User: The target is a bacterial putative ATP-dependent zinc protease domain-containing protein, possibly just one domain of it.

Target: MKILKQPPKTTIGWREWATLPELGIDLIKTKVDTGARTSALHAFALNPFTENGKNKIRFDIHPFQHNTDKVITCTADVIDIRWITDSGGHSEQRYVIKTPLTLAGITWPIEVTLTERDTMLFRMLLGRSAIRRRYIVDPARSFITKKGKV

Starting minibinder: MPSREELERLVAEYRELALRMLREYVRNNPELGGDEEDVQDEVNLQLRVYLAGSLRGRERAYFDMFSREYARYHSPEDTDRLVELGERIAQ

Here is the predicted structure of the unmutated complex.
Amino acid sequence: MKILKQPPKTTIGWREWATLPELGIDLIKTKVDTGARTSALHAFALNPFTENGKNKIRFDIHPFQHNTDKVITCTADVIDIRWITDSGGHSEQRYVIKTPLTLAGITWPIEVTLTERDTMLFRMLLGRSAIRRRYIVDPARSFITKKGKV
Amino acid sequence: MPSREELERLVAEYRELALRMLREYVRNNPELGGDEEDVQDEVNLQLRVYLAGSLRGRERAYFDMFSREYARYHSPEDTDRLVELGERIAQ
Repeated sequence: MKILKQPPKTTIGWREWATLPELGIDLIKTKVDTGARTSALHAFALNPFTENGKNKIRFDIHPFQHNTDKVITCTADVIDIRWITDSGGHSEQRYVIKTPLTLAGITWPIEVTLTERDTMLFRMLLGRSAIRRRYIVDPARSFITKKGKV
Repeated sequence: MPSREELERLVAEYRELALRMLREYVRNNPELGGDEEDVQDEVNLQLRVYLAGSLRGRERAYFDMFSREYARYHSPEDTDRLVELGERIAQ
């Protein structure tokens, strides 16, 4: 009897280091947020613009990294502007970008909302759409995947 | 401009207050996660930004956003003092 084997899911901790390569972010601390469908990136100085008929946004991030204390300026395509209501009941309009995420050695595009609301300790939250089908989350562990750089 | 000795006092005072405020935040919001390692990392980052003396342009925008978010979770007295200390450190 043969059963088709599904690809194994990768185990990650409730917080991990990740890379956003197209944004030029080599290392960013992220937290799993199962209360949100869509991932969020803590960004500021949001400056939308149009280039060759495409909607784009320039924004700044201060990623948490041991070897840098500088603000990074990023540019990305805007794929949507959405009303987002978080698990605490707060609603705001957010720009939505689509950009590759590298986590646990796998790179794939995710949708990310940009928010100026500070989550206090994490610059990025991973929502359910970024986790499902690829990862199993161990809530008792942290940083069990290898960093891209140290 | 503060002397080296005054700057060291300002940094120590900022660290003490910021640690107390963020520890209270973590205690009061257990569902959001975060532990002492995250608190220490955040306070160290804030101090590195201020000590770089770069509260202009992009770093000023970060400081302004950060100060607004503290005001959402902490007493006005603590928030005002923390902002004052940060501004003096950045001088």

What is the site like?

Reply: It spans target strands and loops, including basic R15, K29 and R123, aromatic W14, F44 and H62, and the loop from E116 to F122. The starting binder has no reliable placement there. Every structure and binding outcome here is computed rather than measured.

User: What does L32Y do in the binder's loop?

Reply: With the starting pose uncertain, L32 has no contacts to cite. The mutant is predicted to bind worse and is just as poorly placed, so contacts cannot explain why.

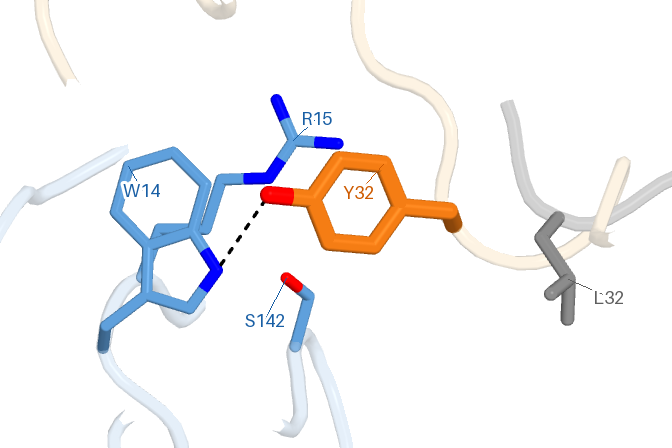
L32Y near target W14, R15 and S142, with the old binder overlaid on the new pose (old side chain gray, new orange, target blue). Throughout, dashed lines are the polar contacts of just the one model drawn; the description keeps to bonds found in a majority of the models.

User: And D35E, in the same loop?

Reply: D35 likewise has no dependable contacts. Predicted affinity increases, making this the template, the design that further substitutions build on. E35 rests against target W14, perhaps because its extra methylene gives it the reach.

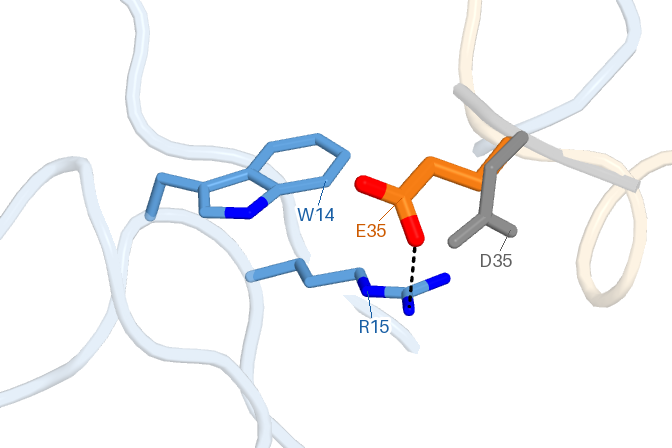
D35E with target W14 and R15.

User: What about the same substitution in helix 2, D38E?

Reply: D38 forms salt bridges with target R15 and K29 and lies against L121 and F122. The mutant is predicted to bind far worse and loses its defined pose. The charge is unchanged, so length probably matters here.

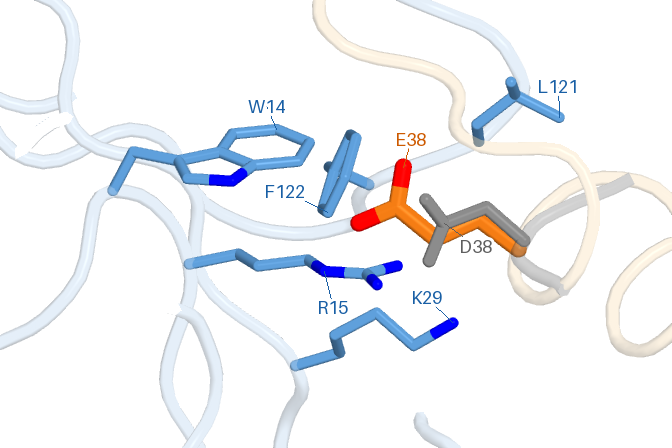
D38E overlaid on the template's pose, with target W14, R15, K29, L121 and F122.

User: How does E69N fare in helix 3?

Reply: Binder E69 only grazes target E116, R117, D118 and M120. Predicted affinity increases, and N69 joins the template. It hydrogen-bonds to the backbone of target E116 and contacts M120. A neutral amide likely suits this acidic stretch better than another carboxylate. Elsewhere, binder R48 meets target D69, while binder E31 loses a backbone hydrogen bond to target K31.

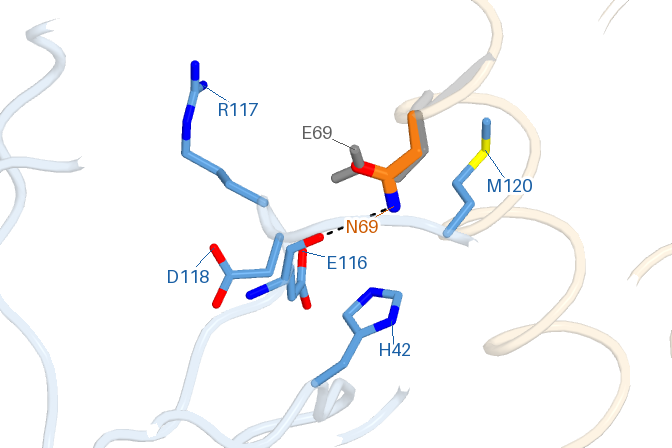
E69N with target H42, E116, R117, D118 and M120.

User: What if D38R reverses that charge in helix 2?

Reply: D38 still pairs with target R15 and K29 and touches F122. Predicted affinity decreases sharply, with no trustworthy pose. Arginine is both longer and presumably repelled by those basic residues.

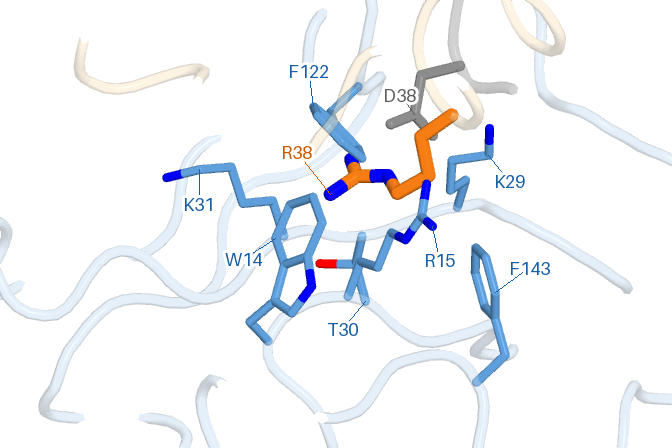
D38R overlaid on the template's pose, with target W14, R15, K29, T30, K31, F122 and F143.

User: What happens with L32I+E35Q+E42R+M65I?

Reply: L32 brushes target K31, T119 and F122. E35 touches W14 and now pairs with R15, E42 touches L121 and pairs with R123, and M65 lies on the target's H42 and F44. The mutant is predicted to bind much worse and cannot be placed reliably. Removing the acids from two salt bridges may contribute, but no substitution is isolated.

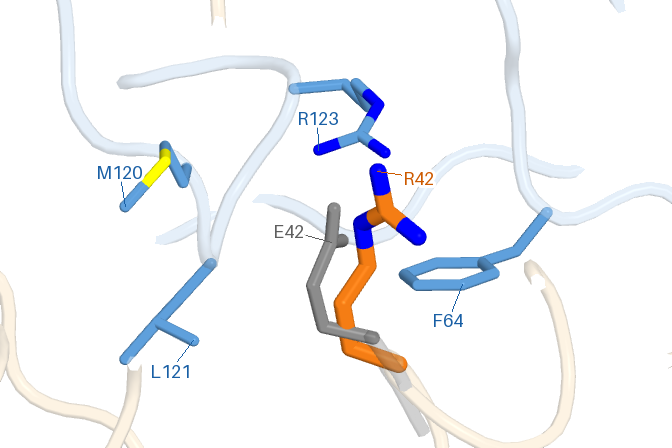
E42R overlaid on the template's pose, with target F64, M120, L121 and R123.

User: And Y25F+E35S+Y62F+R68L?

Reply: Y25 contacts target M120, E35 contacts W14 and R15, Y62 sits against target F44 and H62, and R68 pairs with E116. Predicted affinity decreases greatly, and the pose becomes uncertain. Two charged partners and two hydroxyls disappear together, so the cause cannot be pinned down.

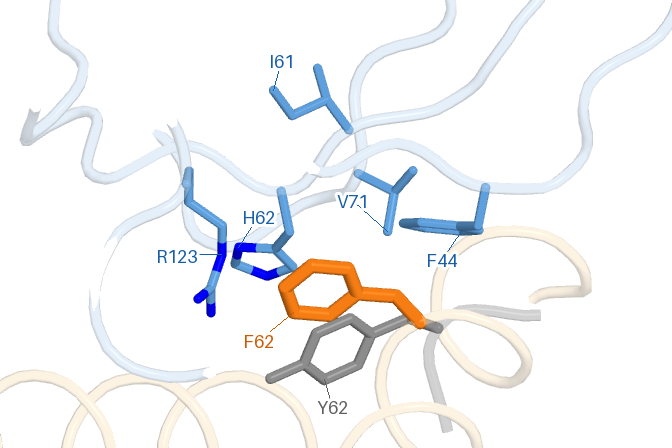
Y62F overlaid on the template's pose, with target F44, I61, H62, V71 and R123.

User: What does M65Y do?

Reply: M65, in helix 3, leans on target H42 and F44. This mutant is predicted to bind better and becomes the template. Y65 keeps F44, reaches E116 and D118, and hydrogen-bonds to D118. Tyrosine plausibly suits a spot where an aromatic surface meets acids. Binder N69 also gains a hydrogen bond to the D118 backbone.

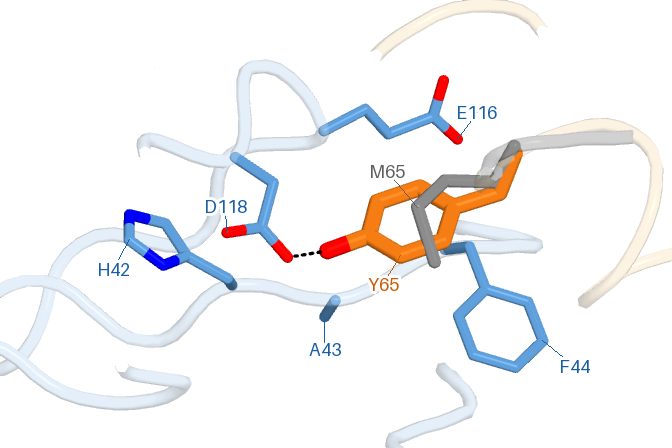
M65Y with target H42, A43, F44, E116 and D118.

User: How about L45D+Y62F+Y65L+N69Y?

Reply: L45 touches target H62, Y62 touches F44 and H62, and Y65 and N69 make the contacts just described. The mutant is predicted to bind far worse, without a credible pose. Disrupted hydrogen bonds to target E116 and D118 could be responsible, though any of the substitutions may matter.

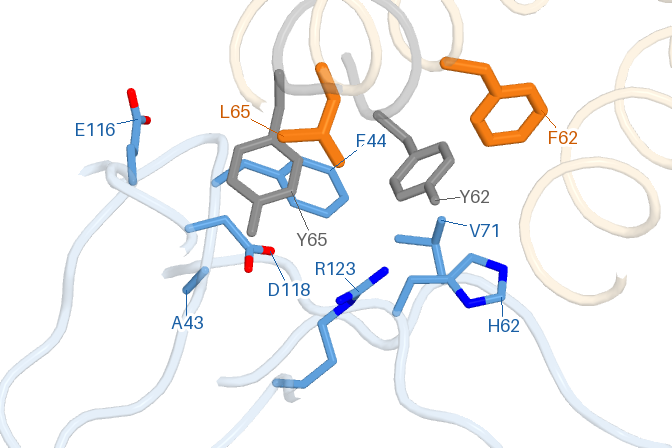
Y65L and Y62F overlaid on the template's pose, with target A43, F44, H62, V71, E116, D118 and R123.

User: And E42L alone?

Reply: E42, in helix 2, lies against target L121 and forms a salt bridge with R123. Predicted affinity decreases steeply, and no clear pose remains. Leucine could offer packing but cannot pair with arginine, which suggests that the charge is important.

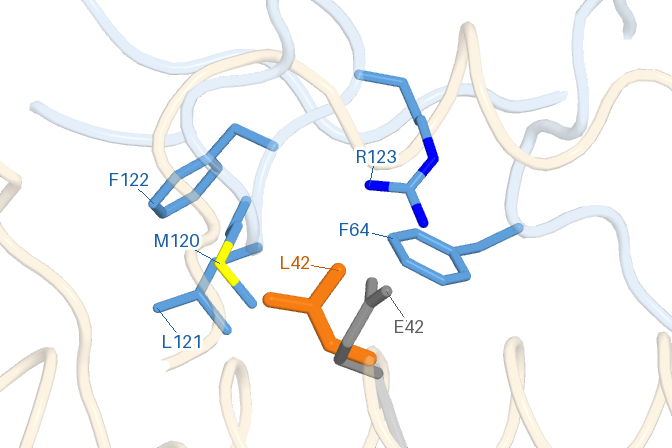
E42L overlaid on the template's pose, with target F64, M120, L121, F122 and R123.

User: What comes of L32A+L45S+L55V+Y73F?

Reply: L32 hydrogen-bonds through its backbone to target K31, L45 touches H62, and L55 has no lasting contact. Y73 lies on M120 and hydrogen-bonds to the D118 backbone. The mutant is predicted to bind far better, and the template takes all four substitutions.

A32 keeps the backbone bond, V55 skims target V71, and F73 keeps M120 but gives up its hydrogen bond. S45 hydrogen-bonds to target H62 and D69 and touches F64. Binder Y25 gains target L121 and binder V49 gains D69 and K70, while R58 loses packing with target D60 and Y62 with H62. A small hydroxyl may suit the polar surroundings of position 45, but the credit belongs to the set.

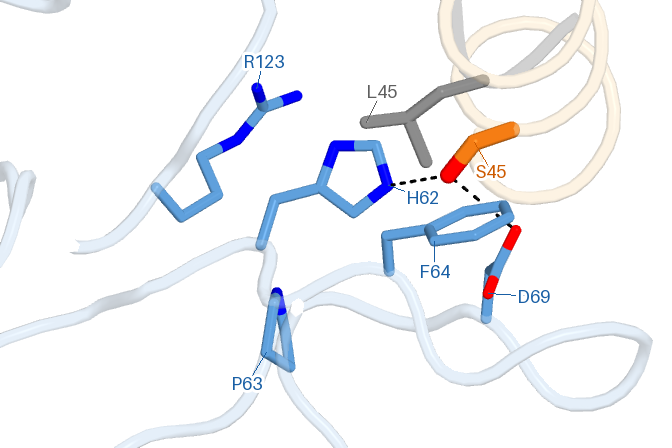
L45S with target H62, P63, F64, D69 and R123.

User: What about V49M in helix 2?

Reply: V49 nestles against target H62, D69 and K70. Predicted affinity decreases markedly. M49 keeps H62 and K70 but not D69. Binder Y62 and Y65 gain contacts with target H62 and H42, yet the E35 salt bridge to target R15, the S45 hydrogen bond to H62 and R48's packing on D69 all go. The longer side chain may shift the whole binder.

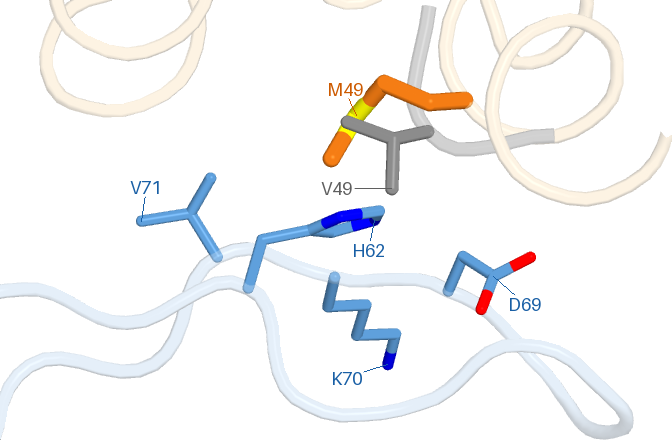
V49M with target H62, D69, K70 and V71.

User: And N69Y by itself?

Reply: N69 hydrogen-bonds to the backbone of target E116 and D118 and touches R117. The mutant is predicted to bind much worse. Y69 bonds to the D118 and M120 backbone and lies on M120, but loses E116. Despite some gains elsewhere, binder L22 and Y25 lose target L121, and Y25 loses its hydrogen bond to T119. The bulky ring probably pushes helix 1 off this loop.

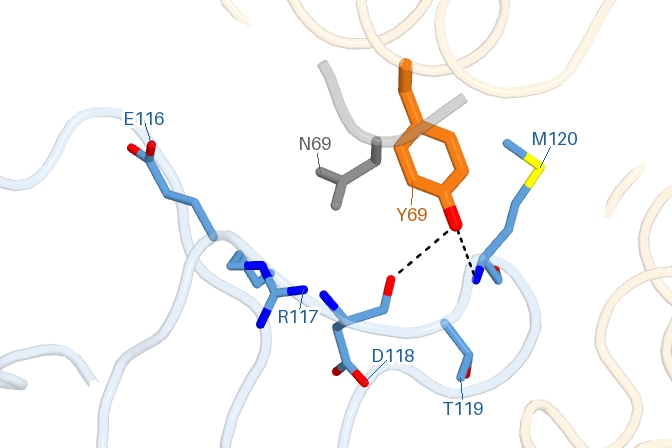
N69Y with target E116, R117, D118, T119 and M120.

User: What does V49T do?

Reply: It replaces a methyl with a hydroxyl where valine contacts target H62, D69 and K70. Predicted affinity decreases, though less than with methionine. T49 hydrogen-bonds to H62 but loses the packing. Together, these mutants suggest a place for something compact and nonpolar.

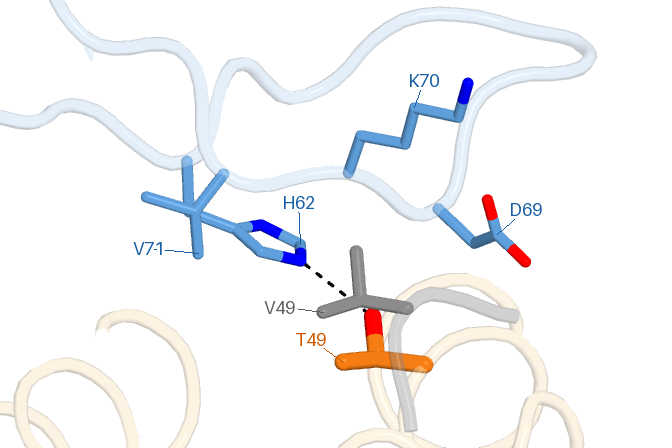
V49T with target H62, D69, K70 and V71.

User: How does E35V fare?

Reply: E35 rests on target W14 and pairs with R15. The mutant is predicted to bind far worse, and its placement is unresolved. Valine is short and uncharged; given the earlier aspartate, this position seems to need both reach and charge.

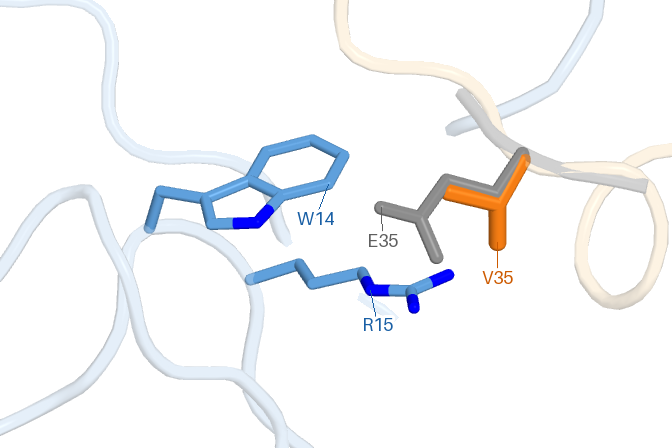
E35V overlaid on the template's pose, with target W14 and R15.

User: And G33E, nearby in the loop?

Reply: G33 makes only glancing contact with target W14, K31 and L121. Predicted affinity decreases heavily, leaving no dependable pose. Such faint contacts explain little; the loop may need glycine's flexibility or small size.

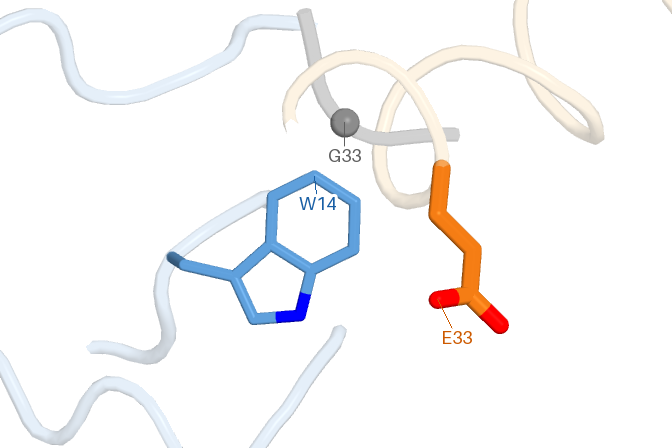
G33E overlaid on the template's pose, with target W14.

User: Which design comes out best, then?

Reply: The one carrying L32A+D35E+L45S+L55V+M65Y+E69N+Y73F. It is predicted to bind far better than the starting design, and its modelled interface is confident.

Final sequence: MPSREELERLVAEYRELALRMLREYVRNNPEAGGEEEDVQDEVNSQLRVYLAGSVRGRERAYFDYFSRNYARFHSPEDTDRLVELGERIAQ

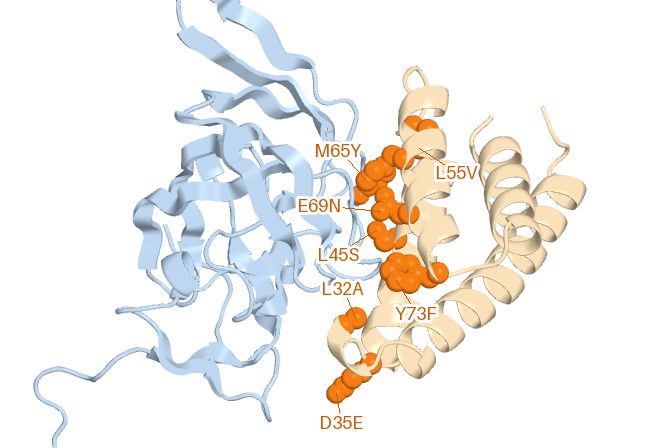
The final complex, with the target pale blue, the binder pale orange and side chains that differ from the start as orange spheres.

User: What does this target want from a binder?

Reply: The predictions favor acids of the proper length facing its basic residues: binder E35 at target R15, D38 at R15 and K29, and E42 at R123. Near target H62 and D69, they favor compact, nonpolar V49 and possibly small, polar S45. Along target E116 to D118, they favor neutral hydrogen-bonding side chains, Y65 and N69, with Y65 also covering F44. Binder L22, Y25 and F73 add hydrophobic packing around target M120 and L121, though their individual contributions are untested.

They disfavor removing or reversing those acidic charges, lengthening D38, putting glutamate at 33, adding bulk at 49 or 69, and trading V49's packing for a hydrogen bond.